# Interface mutations in a minibinder against a PadR family regulator

The target is a DNA-binding transcriptional regulator of the PadR family from Pseudonocardia, or possibly one domain of it.

Target sequence: MRPPDRSTLDLLLLGAVHDAPGDGAAVRDAVLDRSGGALALSAGPVYRALHRLERNRLVRRPAGSRGYRLTPGGERVLRSRTREFEAHVRAVRAVLPGGGVTSGAGAAADRAGRARGSGPPRSDRTPR

Starting minibinder, 63 residues: LSHLTLKERVKLGIKAWGEVADKKQATIEALEKNGTQEEAEAAEEKYNKMLDDIIDTYFAGDD

Modelled complex:
């Protein structure tokens, strides 16, 4: 599996911290396990992303804990970015041949690089 | 550090990260309880720079 881009990596880590709060090793393990072995992240990307998320106040290390957990802001961002990712996947599937019945990792095509759509994908109001 | 393999350097980086992060947490908590907001903010910035240095030194080339 190719490594995820930064925005997908950040979303993965927010999800992993939400579901299994822990240190960087625990976060890496959670991503690997929940992806069924598909996403074996290197330490560098994980620690860079955790540092970025903490500086942005989306994760923190609570008192008496060595692990990361989501802040209230991190929970809101996780929810909104999950909806955006799901809407992006749906939009890409609608364009792909064969009706896009297979949910491949990271979706085969995206809207990156379009001038009017170069911002983050907008979420669809039909979350799962 | 330049004579270590990437794997060896990353292992040392993870250890260094944990030590700095633990000290950051303990220092910030102490300052929030018994210090000023300005002191807590200065300490946070100091430790964040140390974490930046760990990323640049130990995790360079680990993608």
């Amino acid at each position: 599996m190719r490594p995820p881009d930064r925005s997908t990596l950040d979303l993965l880590l927010l999800g992993a911290v939400h579901d299994a709060p822990g240190d960087g090793a625990a976060v890496r393990d959670a991503v690997l396990d929940r992806s069924g072995g598909a996403l074996a992240l290197s330490a560098g990307p994980v620690y860079r992303a955790l540092h970025r998320l903490e500086r942005n106040r989306l994760v923190r290390r609570p008192a008496g804990s060595r692990g990361y957990r989501l802040t209230p802001g991190g929970e809101r961002v996780l929810r909104s970015r999950t909806r955006e990712f799901e809407a992006h996947v749906r939009a890409v599937r609608a364009v792909l041949p064969g009706g896009g019945v297979t949910s491949g990792a990271g979706a085969a095509a995206d809207r990156a690089g379009r001038a009017r759509g170069s911002g983050p994908p907008r979420s669809d109001r039909t979350p799962r | 550090l330049s004579h270590l393999t990437l794997k060896e350097r990353v292992k040392l980086g993870i250890k260094a990260w944990g030590e700095v992060a633990d000290k950051k947490q303990a220092t910030i908590e102490a300052l929030e309880k018994n210090g000023t907001q300005e002191e807590a903010e200065a300490a946070e910035e100091k430790y964040n720079k140390m974490l930046d240095d760990i990323i640049d030194t130990y995790f360079a080339g680990d993608d």

The site on the target comprises a helical stretch from A43 to R55 and nearby loop residues, including R57, R61, A63 and R66. The binder faces it with two helices and a terminal loop. All structures and effects described here come from computation, not from experiment. Each mutant is compared with the parent sequence, meaning the best design so far, and mutated positions always belong to the binder.

## 1. D to Q at position 22

D22, in the binder's first helix, forms salt bridges with target R61 and R66. With glutamine, predicted binding is essentially unchanged. Q22 hardly reaches either arginine, which suggests that these charge pairs contribute little. The parent sequence keeps D22.

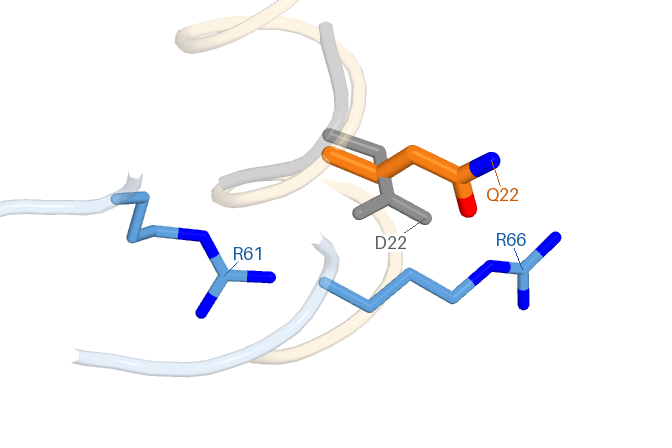
D to Q at position 22 beside target R61 and R66, with the old side chain gray, the new one orange and target residues blue. Each close-up shows one of several predicted models, with close polar atoms joined by dashes; a bond that most other predictions lack is treated as absent in the text.

## 2. F to Q at position 59

F59, in the second helix, rests against target G44 and Y47, and its backbone hydrogen bonds to target R48. The glutamine mutant ranks far worse. It cannot be placed reliably on the target, probably because a flexible polar chain replaces the ring's broad packing surface.

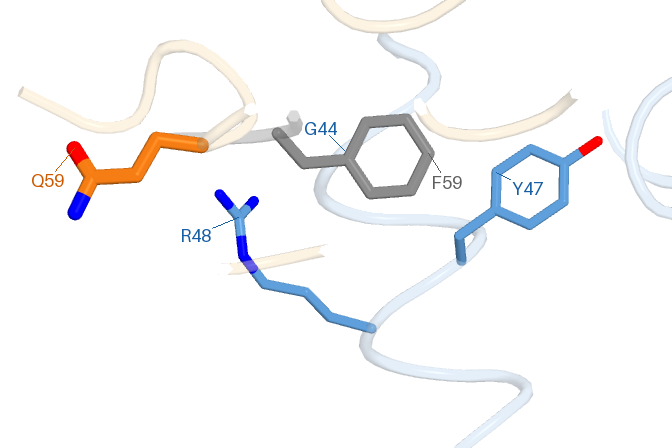
F to Q at position 59, overlaid on the parent pose, with target G44, Y47 and R48.

## 3. D to V at position 62

In the binder's terminal loop, D62 hydrogen bonds to the backbone of target A43 and G44, touches G44, and bonds through its own backbone to target R48. Valine is expected to reduce affinity greatly. No dependable binding mode emerges. Aspartate plausibly caps the start of the target helix, which a nonpolar side chain cannot do.

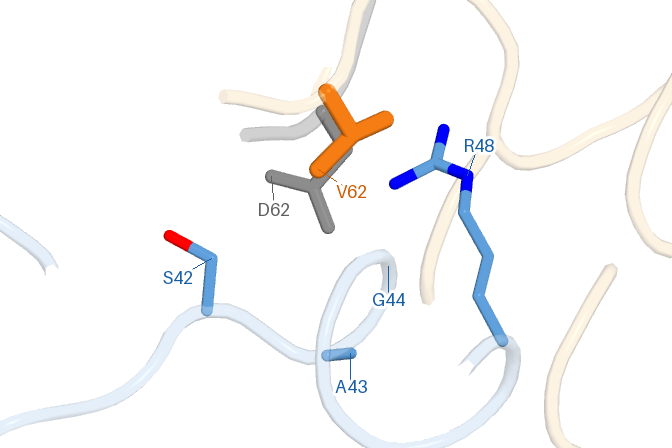
D to V at position 62, overlaid on the parent pose, with target S42, A43, G44 and R48.

## 4. F to I at position 59

Isoleucine replaces the ring lying against target G44 and Y47. Predicted binding is much weaker, and the geometry of the complex is uncertain. Together with the glutamine mutant, this implies that the position needs the size or flatness of a ring as well as hydrophobicity.

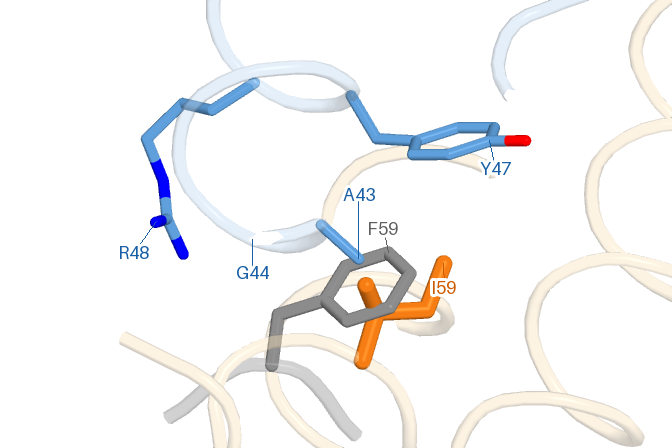
F to I at position 59, with target A43, G44, Y47 and R48.

## 5. N to K at position 48

N48, in the second helix, sits against target H51 and R55. The lysine mutant is predicted to bind far more weakly and has no well-defined placement. A longer, positive side chain may be repelled by R55 or may simply not fit.

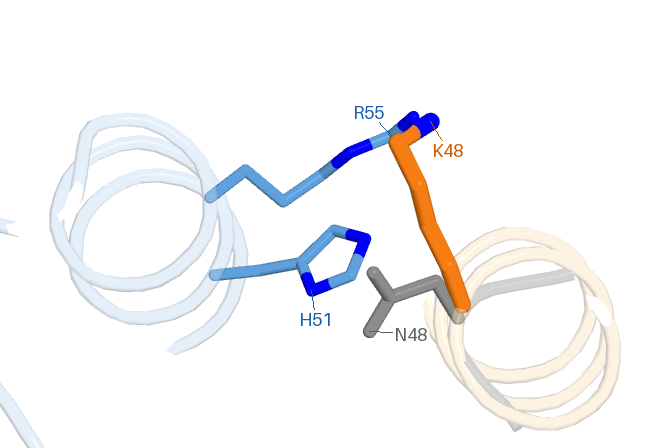
N to K at position 48, overlaid on the parent pose, with target H51 and R55.

## 6. I to V at position 55

Binder I55, also in the second helix, contacts target R48 and H51. Shortening it to valine is expected to reduce affinity. V55 still meets R48 but no longer reaches H51, so the missing carbon probably leaves a packing gap.

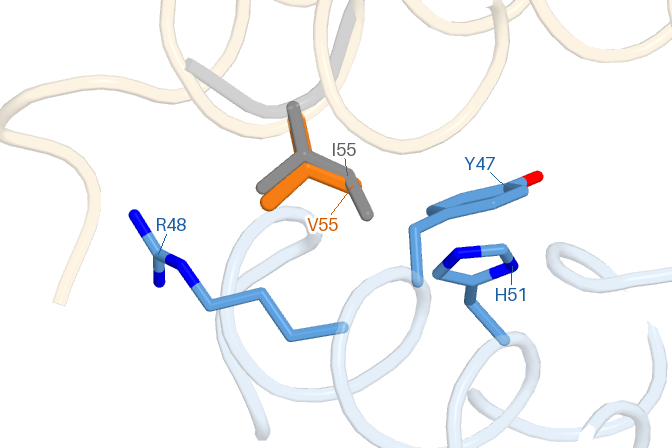
I to V at position 55, with target Y47, R48 and H51.

## 7. D to L at position 62

Leucine takes the place of the aspartate bonded to the backbone of target A43 and G44. This mutant ranks far worse, without a credible bound arrangement. Since leucine roughly shares aspartate's shape, the lost carboxylate is the likely cause, as with valine.

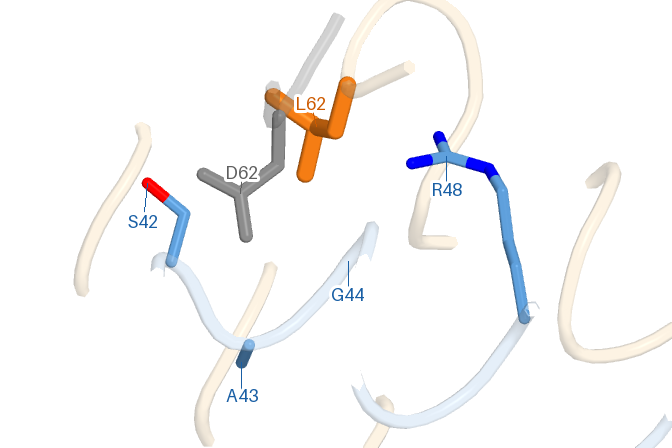
D to L at position 62, overlaid on the parent pose, with target S42, A43, G44 and R48.

## 8. D to L at position 52

From the second helix, D52 makes a hydrogen bond to target H51 and a salt bridge to target R55. With leucine, predicted binding is far weaker. L52 touches H51 but makes neither polar interaction, the binder shifts, and its N48 parts from R55. The aspartate appears to help hold this helix in register.

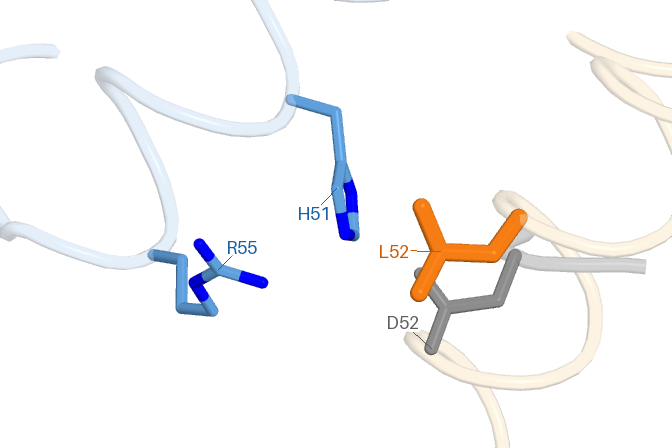
D to L at position 52, with target H51 and R55.

## 9. E to V at position 29

E29, in the first helix, touches target A63 and hydrogen bonds to its backbone. The valine mutant ranks about level with the parent sequence. V29 only grazes A63, so this peripheral contact seems dispensable. E29 is retained.

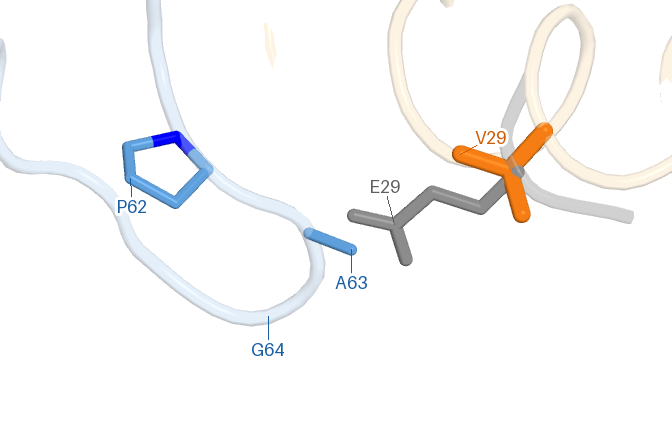
E to V at position 29, with target P62, A63 and G64.

## 10. W to F at position 17

W17, in the first helix, lies against target Y47 and H51 and hydrogen bonds to target Y68. Phenylalanine is expected to enhance affinity. It keeps both packing contacts while giving up the hydrogen bond, perhaps because a smaller ring fits more comfortably, although the contacts alone do not explain the gain. F17 enters the parent sequence.

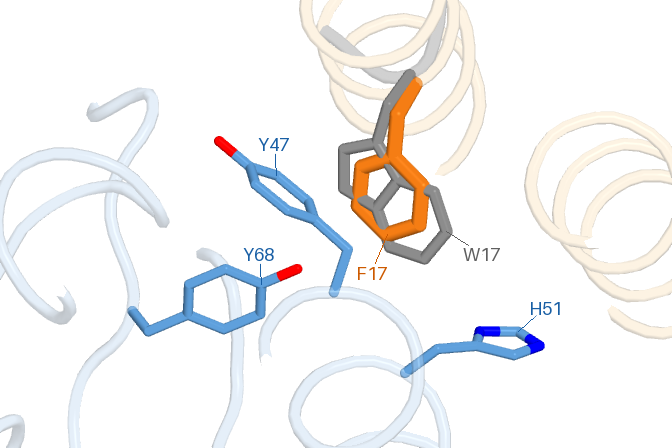
W to F at position 17, with target Y47, H51 and Y68.

## 11. I to Y at position 14

In the new parent sequence, I14 of the first helix contacts target A43 and Y47. The tyrosine mutant is predicted to bind more weakly. Y14 meets target A25 and Y47 and hydrogen bonds to target R28. Packing increases nearby, but binder D52 loses its salt bridge to target R55, and binder D62 its packing against target G44. Accommodating the ring may cost more than the new contacts return.

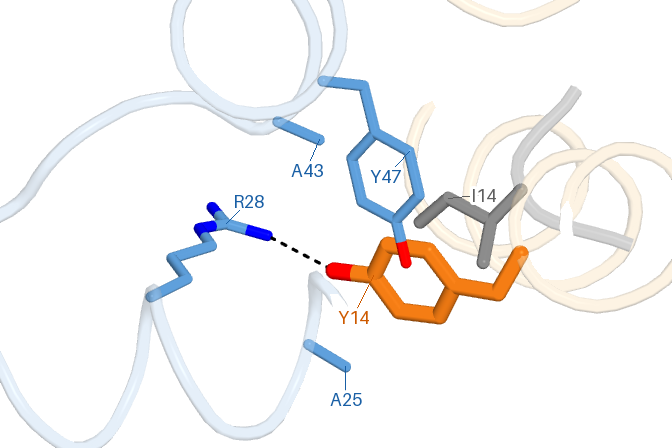
I to Y at position 14, with target A25, R28, A43 and Y47.

## 12. I to Q at position 55

Glutamine replaces the isoleucine resting on target R48 and H51. A large reduction in affinity is expected. Q55 keeps both contacts and even adds a hydrogen bond to the backbone of target Y47, so the penalty may come from burying a polar amide.

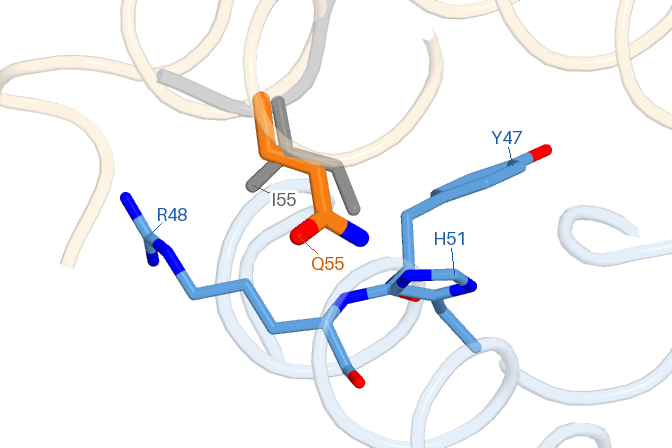
I to Q at position 55, with target Y47, R48 and H51.

## 13. D to Y at position 52

The aspartate that links target H51 and R55 becomes tyrosine. The mutant ranks far worse, and its position on the target is unresolved. Like leucine, tyrosine is larger and uncharged, which points to a need for a compact acidic group.

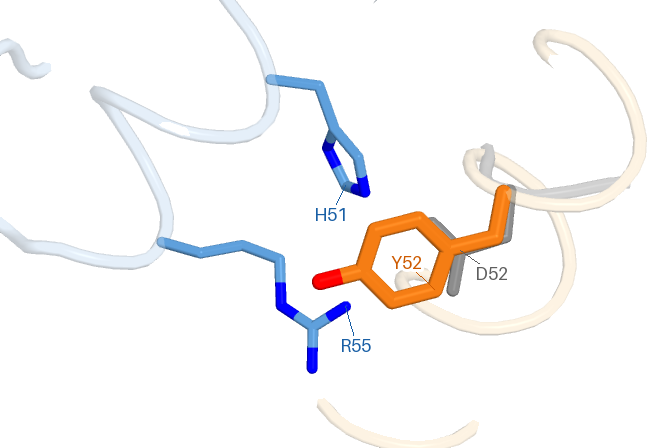
D to Y at position 52, overlaid on the parent pose, with target H51 and R55.

## 14. I to D at position 14

Aspartate is substituted for the isoleucine beside target A43 and Y47. Predicted binding is much weaker. D14 touches and hydrogen bonds to Y47, but lies near the negative charge of target D23, and contacts with target A63 and R66 disappear despite added packing elsewhere. Repulsion and the loss of nonpolar surface probably both contribute.

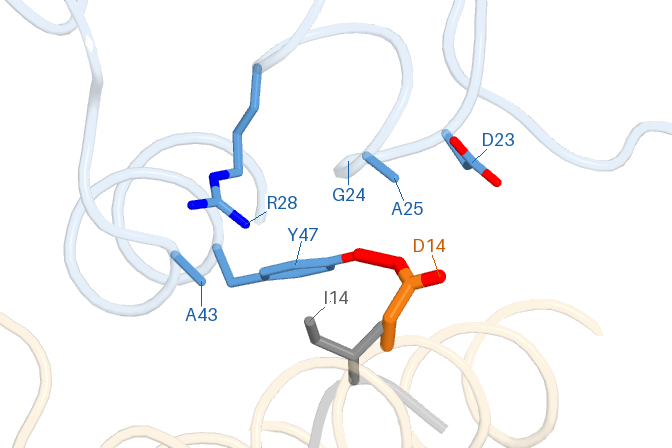
I to D at position 14, with target residues including D23, A43 and Y47.

## 15. L to F at position 51

Binder L51, in the second helix, leans on target H51. With phenylalanine, the design ranks worse. The H51 contact persists, while binder E29 loses its hydrogen bond to target A63. That bond seemed dispensable earlier, so the contacts offer no clear explanation, though the ring may be too bulky.

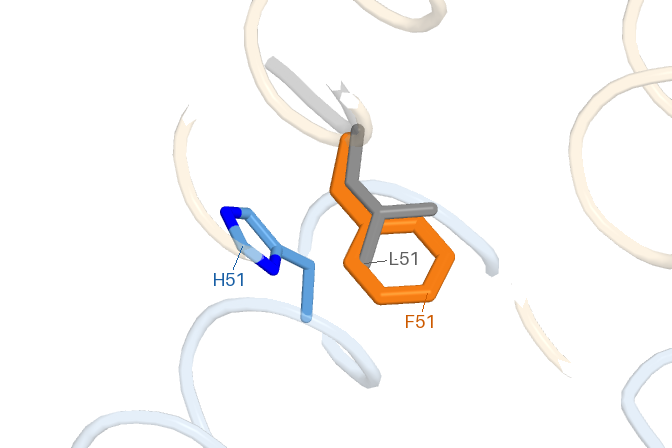
L to F at position 51, with target H51.

## 16. L to D at position 51

The same leucine against target H51 now becomes aspartate. This mutation is expected to reduce affinity sharply. D51 keeps that contact and pairs with target R61, but also approaches the like charge of target E54. Among several rearrangements, binder D22 loses its bridge to R61 and binder N48 leaves H51. A medium-sized nonpolar residue seems better suited here.

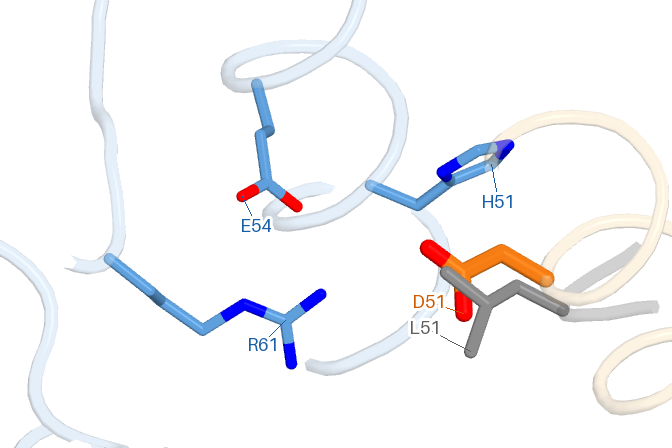
L to D at position 51, with target H51, E54 and R61.

## 17. V to W at position 10

V10, in the first helix, makes only glancing contact with target A43. The tryptophan mutant is predicted to bind far more weakly. W10 covers target S42 and A43, but binder D22, E29 and D62 lose interactions with target R66, A63 and G44, respectively. The large ring may wedge the partners apart.

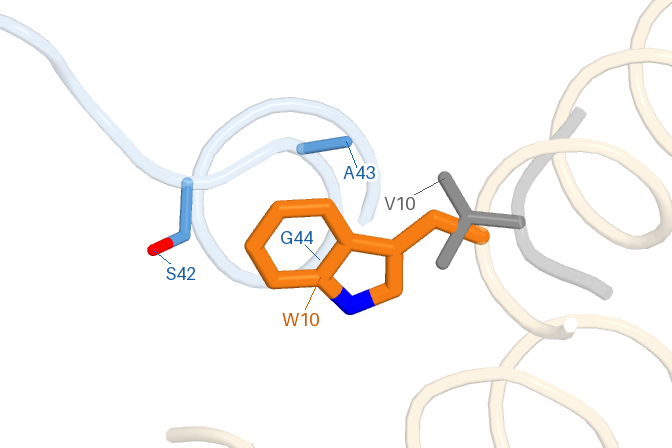
V to W at position 10, with target S42, A43 and G44.

## 18. I to L at position 55

The isoleucine contacting target R48 and H51 is exchanged for its isomer, leucine. Predicted binding is stronger. L55 keeps both partners, reaches target Y47 and forms a backbone hydrogen bond to R48. Binder Q25 and F59 also gain packing, although D22 and D52 each lose a salt bridge. Branching farther from the backbone probably fits this surface better. L55 joins F17 in the parent sequence.

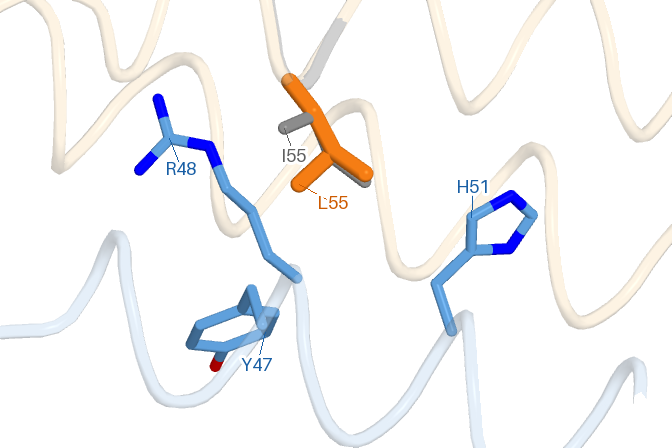
I to L at position 55, with target Y47, R48 and H51.

## 19. Q to S at position 25

Binder Q25, in the first helix, lies along target R61 and P62. The serine mutant is predicted to bind more tightly. S25 hydrogen bonds to the backbone of R61 and touches target A63, while binder D22 gains contact with target R66. A short polar side chain may let this loop settle closer. S25 is carried forward.

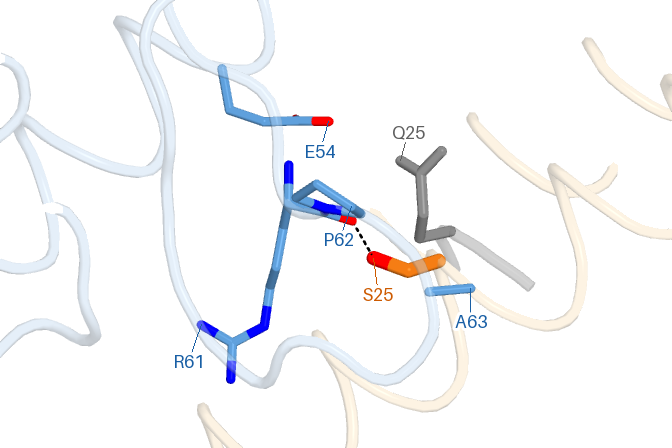
Q to S at position 25, with target E54, R61, P62 and A63.

## What the target asks of a binder

The best design combines W to F at position 17, Q to S at position 25 and I to L at position 55. It ranks far better than the starting design, and its interface is modelled with confidence.

Final sequence: LSHLTLKERVKLGIKAFGEVADKKSATIEALEKNGTQEEAEAAEEKYNKMLDDILDTYFAGDD

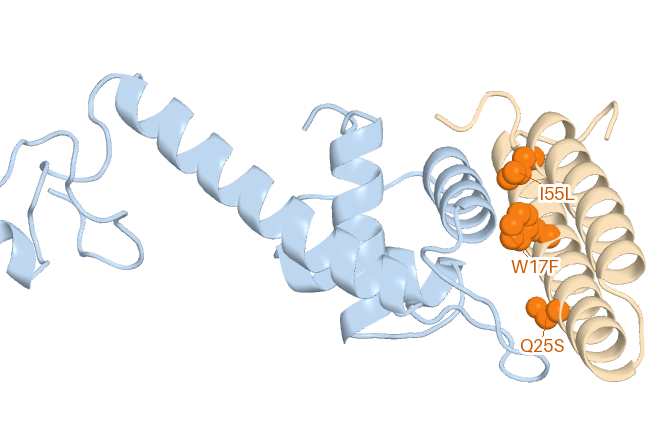
The final complex, with the target pale blue, the binder pale orange and the side chains that differ from the start as orange spheres.

The predictions favor a closely fitted nonpolar patch around target Y47, R48 and H51, built from binder I14, F17, L51, L55 and F59. Shape matters within it: phenylalanine is preferred at positions 17 and 59, whereas positions 14 and 51 do better with aliphatic chains than with the rings tried, and position 55 does best with leucine.

Around this patch, they favor compact polar residues: D62 at the backbone of target A43 and G44, N48 and D52 beside target H51 and R55, and S25 at the backbone of target R61. Binder positions 22 and 29 appear more tolerant, though each is tested with only one substitution.

The predictions disfavor polar or charged residues in the nonpolar patch, removal of the carboxylate at position 52 or 62, lysine at position 48 and a bulky ring at position 10. An added hydrogen bond or salt bridge is not in itself a sign of stronger predicted binding, since several mutants gain one and still rank worse.